# Mutating an antibody against an HNH endonuclease

The target, an HNH endonuclease from unclassified Ackermannviridae, possibly a single domain: MDECFICRANGYRDKLDRHEIFYGPYRDKSKRLGLWVSLCHHAHHIDGISAVHNNATADHALKWFAQQCAMEQYGWSEDDFRSVFGKSYRED

The starting antibody Fv: VH: EVQLVESGGGLVQPGGSLRLSCAASGFTLDDYLIHWVRQAPGKGLEWVAYIFALVSRTSYADSVKGRFTISADTSKNTAYLQMNSLRAEDTAVYYCARRPQFVIVVISYYFAYWGQGTLVTVSS VL: DIQMTQSPSSLSASVGDRVTITCRASQSNSYRFAWYQQKPGKAPKLLIYSATTLQSGVPSRFSGSRSGTDFTLTISSLQPEDFATYYCQQAYSARSTTFGQGTKVEIK

A model of the two together, with the target as the first chain:
């Protein structure tokens, strides 16, 4: 069952969006490499207090988490991650 | 849909060389680790190597390090296993294999897709 | 150290029998553990991943379980098409994986 990655809501009251975690120029790679999540449209995606497009700390935390998942899943070094996504979120 | 087809196996003398191919279809090879796993006649499965072409990352089992080289040609959607200095113990069916599509949080290292295998025989 | 002990190495069974195969692994992490079926002349087929999760299209008579570092594959009622060799797999990392030596299930 699909649910918001942050709060696990099922989308009944706040519809679910697909969010490519490394958006902008990296959106296609983020999508293809499985680095996306479902998020509540208002609360966690677009405009809520904790939404990734409205809260830099929430956005960075999600990117940091996705970096760890990618490095574990794909056997990447931090330099491999930088080569794909432009920077490392371990360095702030 | 997802298919892996090995080729290039055959009979070779000890010390010789062969190049195996793993042709992929139904997915973009660069986006996945492509693994080689071998099985000697009457024996079990042994992991050999992988490549992740997107970042040119490779890894090898100790038994083949220095003798085997894995590579990929993204324009042909194909991975290669160059086998040099072959020994009798390298005699096996060689499979290429791929993991399921990754979705974040669900870490997976198992092989959902296998080719049919190609036989390499190293004999005088 | 990375070795897995799969047992038994072979067994004879009749159609309808309950069959149990065990691997003792170096780690108890279910996410890193899988079971495969292989018939002669064919590539291995994934049966169980994450120790207990049934792969799509695999009959429900197959199940996986874990107790500590002991991982078990069970066939609740053996069918004629289940006579094959079974392998467990443990992965240490994205870069490292090991298979058990196999269990051949034969017709009694």
């Amino acid at each position: 069952m699909d649910e918001c990655f942050i709060c696990r809501a099922n989308g009944y009251r706040d519809k679910l969006d697909r969010h490519e975690i490394f958006y902008g120029p990296y959106r296609d790679k983020s999508k293809r490499l499985g680095l996306w999540v479902s998020l509540c449209h208002h609360a966690h995606h677009i405009d809520g207090i904790s939404a990734v497009h409205n809260n830099a700390t929430a956005d960075h935390a999600l990117k940091w988490f996705a970096q760890q998942c990618a490095m574990e899943q794909y056997g990447w070094s931090e330099d491999d991650f930088r080569s794909v996504f432009g920077k490392s979120y371990r360095e702030d | 849909e997802v298919q892996l087809v090995e080729s290039g196996g055959g009979l070779v003398q000890p010390g010789g060389s062969l190049r195996l191919s793993c042709a992929a279809s139904g997915f973009t090879l660069d986006d996945y680790l492509i693994h080689w796993v071998r099985q000697a006649p009457g024996k079990g499965l042994e992991w050999v190597a992988y490549i992740f072409a997107l970042v040119s990352r490779t890894s090898y089992a100790d038994s083949v390090k220095g003798r085997f080289t894995i590579s990929a040609d993204t324009s042909k959607n194909t991975a290669y296993l160059q086998m040099n200095s072959l020994r009798a113990e390298d005699t096996a069916v060689y499979y290429c294999a791929r993991r399921p599509q990754f979705v974040i949080v669900v870490i997976s290292y198992y092989f959902a897709y296998w080719g049919q295998g190609t036989l390499v025989t190293v004999s005088s | 150290d990375i070795q897995m002990t799969q047992s038994p190495s072979s067994l004879s069974a009749s159609v309808g029998d309950r069959v149990t195969i065990t691997c003792r692994a170096s780690q108890s992490n279910s996410y890193r553990f899988a079971w495969y079926q292989q018939k002669p002349g064919k590539a291995p087929k994934l049966l169980i991943y994450s120790a207990t999760t049934l792969q799509s299209g695999v009959p429900s008579r197959f199940s996986g379980s874990r107790s500590g570092t002991d991982f078990t594959l069970t066939i609740s009622s053996l069918q004629p098409e289940d006579f094959a060799t079974y392998y467990c797999q443990q992965a240490y990392s994205a870069r490292s994986t090991t298979f058990g030596q196999g269990t051949k299930v034969e017709i009694k």

The site is largely helical and includes Lys29 to Val37, Phe65 to Ser77, Asp80 and Val84. Antibody residues are marked HC (heavy chain) or LC (light chain) and numbered sequentially along each chain; unmarked residues belong to the target. Nothing here is measured: the structures are predictions, and every outcome is inferred from them. Each step is compared with the running best, initially the starting design.

## CDR-H2 and CDR-H3

Problem: What does HC Arg57Asn do in CDR-H2?

Solution: It ranks about level. A salt bridge with Asp80 gives way to glancing contacts, so that charge pair appears dispensable.

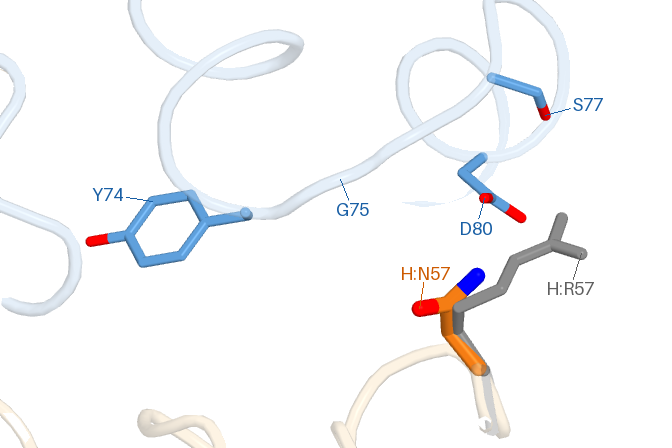
HC Arg57Asn near Tyr74, Gly75 and Asp80, with the old side chain gray, the new orange and target residues blue. Throughout, dashed lines are the polar contacts of just the one model drawn; the discussion ignores those that don't recur across predictions.

Problem: How does HC Phe52His fare in the same loop?

Solution: It is predicted to boost binding and joins the running best. Histidine keeps phenylalanine's packing against Tyr74 and Trp76 and adds a hydrogen bond to Trp76. A ring that is both flat and polar plausibly suits this aromatic patch.

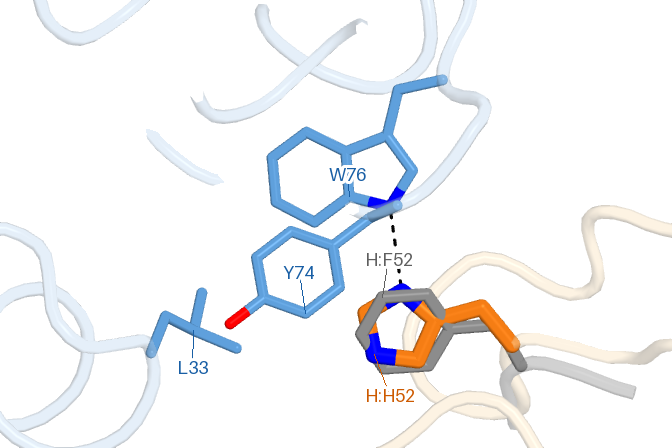
HC Phe52His beside Leu33, Tyr74 and Trp76.

Problem: What follows from HC Ile104Val in CDR-H3?

Solution: The prediction hardly moves. The shorter side chain loses Ala66 but still rests against Phe65 and Cys69, and the backbone hydrogen bond with Gly34 survives.

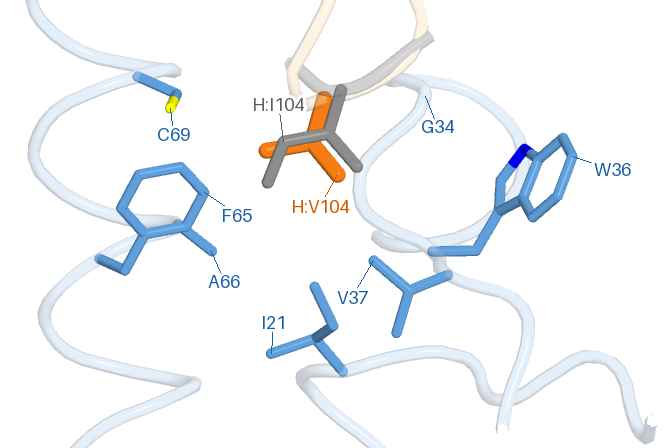
HC Ile104Val among Gly34, Phe65, Ala66 and Cys69.

Problem: What about HC Leu33Gly/Arg57Val/Ile104Leu, spanning all three heavy-chain loops?

Solution: The result is a tie. HC Leu33's packing on Tyr74, the Asp80 salt bridge and the Trp76 hydrogen bond disappear. HC Leu104 keeps isoleucine's contacts and reaches Phe5, while HC Tyr50 bonds to Tyr74's backbone, perhaps compensating.

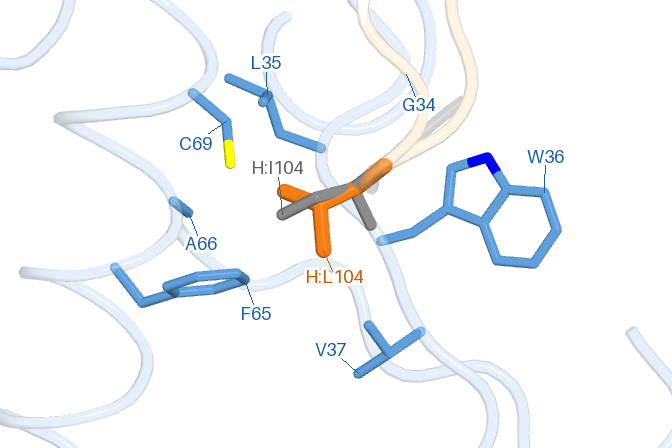
HC Ile104Leu among Gly34, Phe65, Ala66 and Cys69.

## CDR-H2 and neighboring loops

Problem: How does HC His52Tyr/Leu54Tyr with LC Ser93His compare?

Solution: It ranks far worse, and no reliable pose emerges. Previously, HC Leu54 lay against Lys29, Leu33 and Val84, while LC Ser93 had no stable partner. Two bulkier CDR-H2 side chains may crowd the site, though no mutation can be blamed individually.

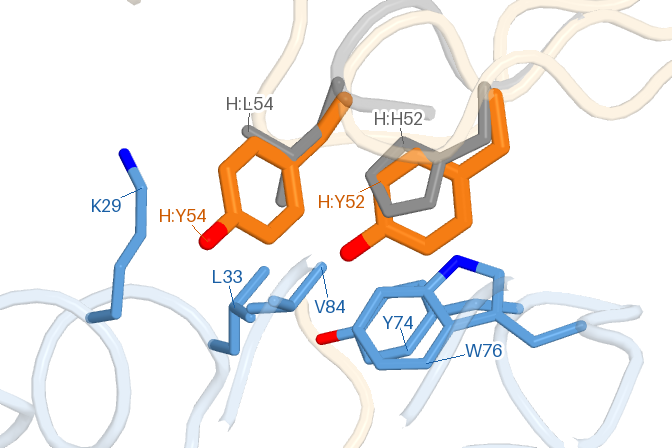
HC His52Tyr/Leu54Tyr, overlaid on the earlier pose, near Leu33, Tyr74, Trp76 and Val84.

Problem: Where does HC Tyr50Asp/His52Phe/Ile107Val land?

Solution: It comes out about even. HC Asp50 loses tyrosine's faint contacts, HC Val107 still meets Glu72, and HC Phe52 keeps the aromatic packing without the hydrogen bond. The contacts do not explain why giving up histidine costs nothing here. The running best retains it.

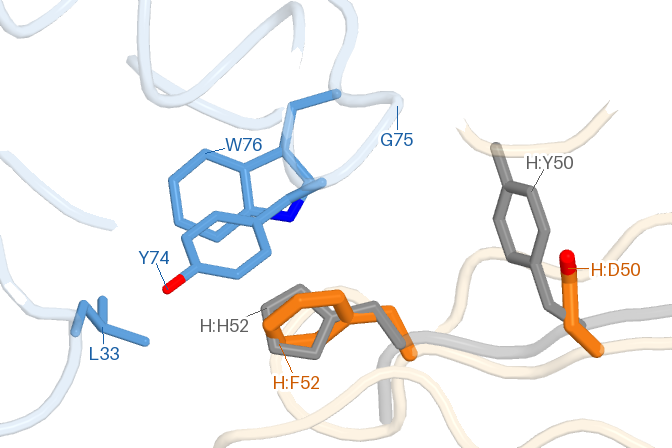
HC Tyr50Asp/His52Phe near Tyr74, Gly75 and Trp76.

Problem: What comes of HC Tyr50Trp/Leu54Gly with LC Ser93Arg?

Solution: The combination is predicted to diminish binding sharply. HC Trp50 remains peripheral and LC Arg93 reaches Glu72, but glycine has no side chain to cover Lys29, Leu33 and Val84. That lost packing is a plausible cause.

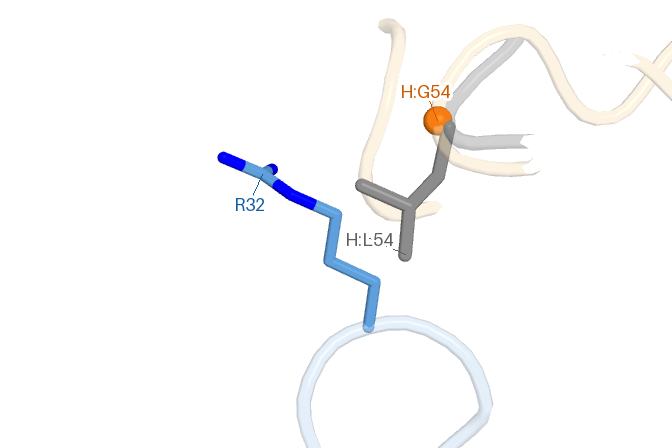
HC Leu54Gly near Arg32, with the old binder overlaid on the new pose.

## Across the heavy-chain loops

Problem: Does HC Ile107Leu matter in CDR-H3?

Solution: The ranking is essentially unchanged. Isoleucine leaned on Glu72, whereas leucine only grazes Cys69, Glu72 and Gln73, suggesting that this packing contributes little.

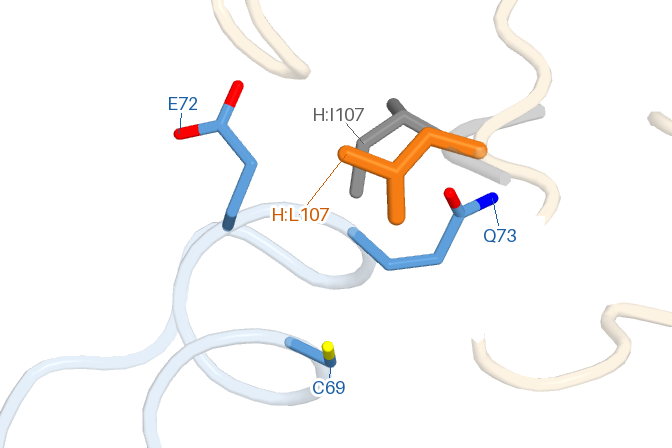
HC Ile107Leu beside Cys69, Glu72 and Gln73.

Problem: What happens with HC Asp31Glu/Phe102Tyr/Val103Gly?

Solution: It comes out far behind in the prediction. HC Glu31, in CDR-H1, preserves the Arg32 salt bridge. However, HC Tyr102 leaves Gln73 and Tyr74, HC Gly103 gives up valine's packing on Trp36, and HC Ser108 loses its backbone bond to Gln73. A loosened CDR-H3 may be responsible, despite new contacts from HC Gln101.

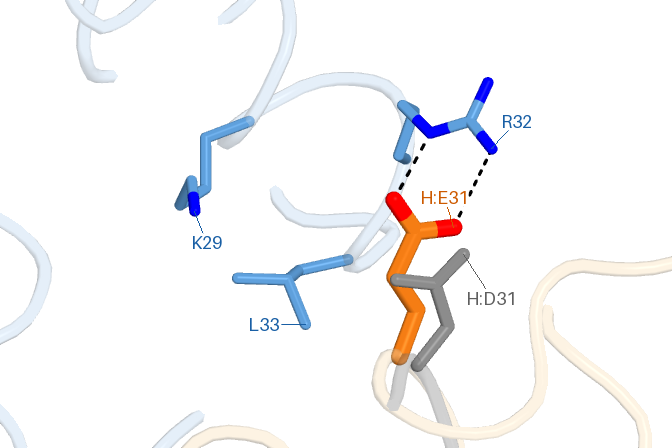
HC Asp31Glu beside Lys29, Arg32 and Leu33.

Problem: How does HC Leu54Phe/Arg57Ser/Gln101Ala rank?

Solution: It ranks much worse, and the pose shifts. HC Phe54 trades Val84 for Arg32, HC Ser57 leaves Asp80 for Tyr74, and HC Ala101 newly engages Leu33 and Gly34. HC His52 loses Trp76 altogether, so the fresh contacts seem a poor exchange for the original seating.

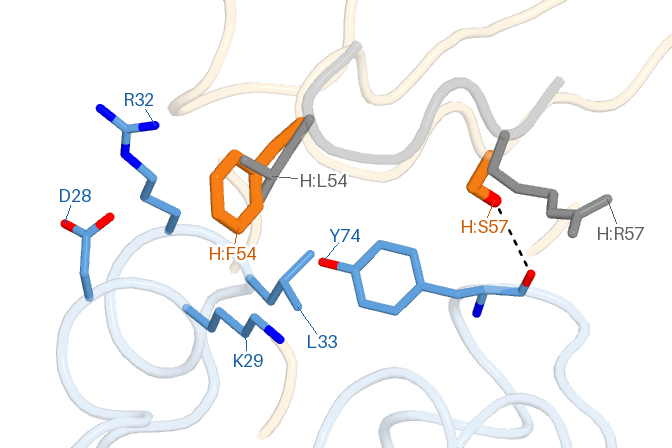
HC Leu54Phe/Arg57Ser near Arg32, Leu33 and Tyr74, with the old binder overlaid on the new pose.

Problem: What is the effect of HC Leu33Phe/Leu54Glu/Val55Lys?

Solution: Predicted binding diminishes greatly, with no trustworthy pose. The original aliphatic side chains covered Tyr74, Leu33, Val84 and Trp76. Pressing two charges and a larger ring against this mostly nonpolar surface is probably costly.

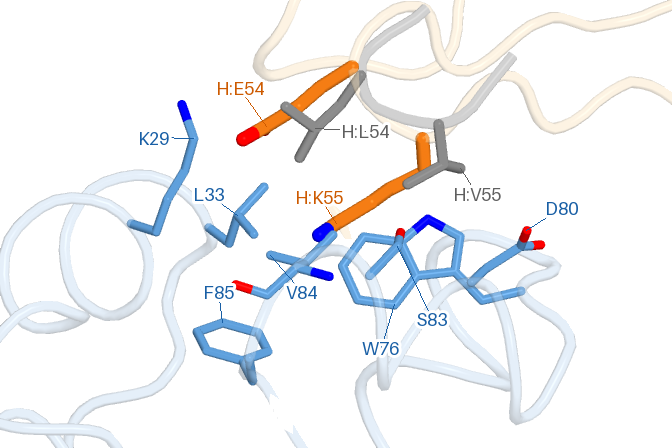
HC Leu54Glu/Val55Lys, overlaid on the earlier pose, near Leu33, Trp76, Asp80 and Val84.

Problem: What does HC Phe102Gln do alone?

Solution: It ranks roughly the same. Glutamine keeps the Tyr74 contact, and although the loop loses contacts with Gln73 and Phe65, HC Ile104 gains Leu35 and Val37. An aromatic ring seems optional here.

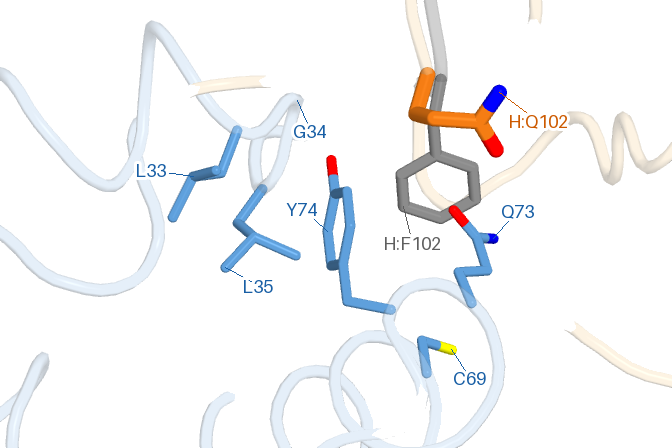
HC Phe102Gln near Cys69, Gln73 and Tyr74.

Problem: And HC Ile107Val by itself?

Solution: It comes out neither ahead nor behind. Valine drops the Glu72 contact and merely brushes Gln73, again suggesting a tolerant position.

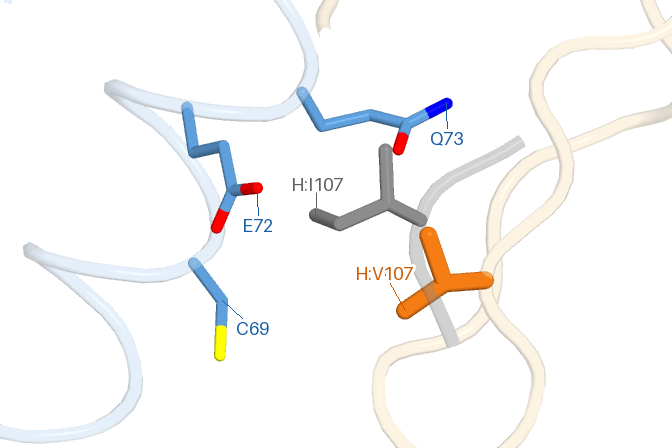
HC Ile107Val beside Cys69, Glu72 and Gln73.

Problem: How does HC Leu54Phe/Val55Asp/Val106Leu perform?

Solution: It falls well behind in the prediction. HC Phe54 keeps leucine's partners, and HC Leu106 loses only a marginal contact. HC Asp55 replaces packing on Trp76 and Asp80 with a hydrogen bond to Trp76, while HC His52 loses that tryptophan and HC Ile104 its Gly34 bond. An acid near Asp80 may be unfavorable, as may the larger ring.

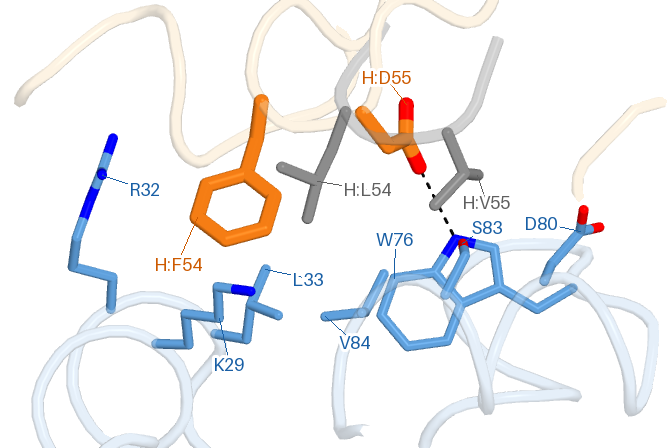
HC Leu54Phe/Val55Asp near Leu33, Trp76, Asp80 and Val84.

## CDR-H1 and the CDR3 loops

Problem: What results from HC Asp31Glu/Arg99Ile with LC Ser93Gly?

Solution: It ranks far worse. Yet the Arg32 salt bridge persists, HC Ile99 skims Gln73 as arginine did, and LC Gly93 just reaches Glu72. These contacts leave the drop unexplained.

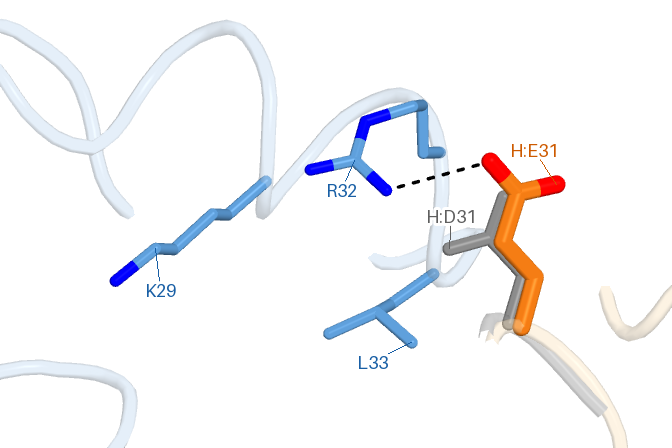
HC Asp31Glu next to Lys29, Arg32 and Leu33.

Problem: How does HC Thr28Asp/Val105Gly/Ser108Thr compare?

Solution: It comes out ahead in the prediction and becomes the running best. HC Asp28 turns a faint contact into a second salt bridge with Arg32. HC Thr108 keeps the backbone bond to Gln73 and adds another hydrogen bond to it. HC Gly105 largely releases Phe65, while HC Ile104 gains Val37. The new polar contacts may explain the improvement, but none is tested separately.

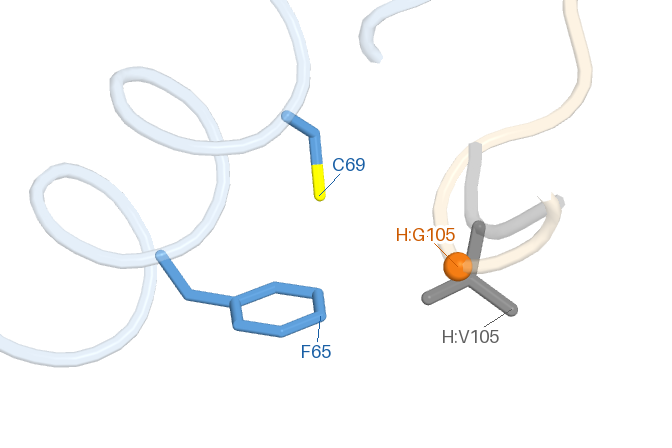
HC Val105Gly beside Phe65 and Cys69.

Problem: What does HC Ile104Val do in this background?

Solution: Predicted binding holds steady, so isoleucine stays. Valine loses Cys69 but picks up Phe5, Ile21, Leu35 and a backbone bond with Gly34. A longer roster of contacts need not mean a better rank.

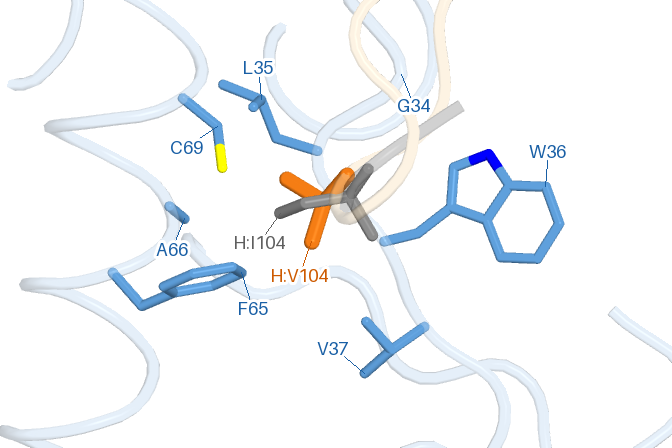
HC Ile104Val among Gly34, Leu35, Val37 and Phe65.

## What the target wants

The overall best carries HC Thr28Asp/Phe52His/Val105Gly/Ser108Thr, ranks better than the start and has a confidently predicted interface: VH: EVQLVESGGGLVQPGGSLRLSCAASGFDLDDYLIHWVRQAPGKGLEWVAYIHALVSRTSYADSVKGRFTISADTSKNTAYLQMNSLRAEDTAVYYCARRPQFVIGVITYYFAYWGQGTLVTVSS VL: DIQMTQSPSSLSASVGDRVTITCRASQSNSYRFAWYQQKPGKAPKLLIYSATTLQSGVPSRFSGSRSGTDFTLTISSLQPEDFATYYCQQAYSARSTTFGQGTKVEIK

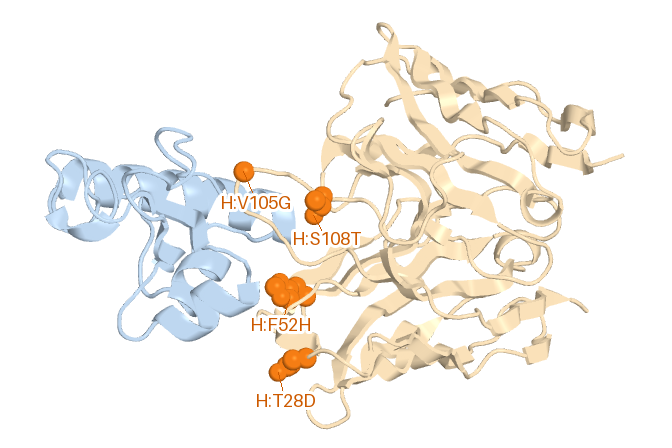
The final complex, with the target pale blue, the binder pale orange and side chains differing from the start as orange spheres.

The predictions favor a compact ring at HC 52, preferably histidine, against Tyr74 and Trp76, with HC Leu54 on Leu33 and Val84 and HC Val55 on Trp76. They favor an aliphatic side chain at HC 104 against Phe65, where isoleucine, valine and leucine all serve. The best design also offers Arg32 two aspartates, at HC 28 and 31, hydrogen-bonds to Gln73 through HC Thr108 and HC Arg99, and pairs LC Arg32 with Glu72. HC 57 and 107 appear tolerant, and HC 102 accepts glutamine.

The predictions argue against replacing HC Leu54 or charging HC 55, and suggest caution with HC Asp31Glu and changes to LC Ser93. Every design with such a mutation ranks far worse, though always with other mutations alongside, so individual blame remains uncertain.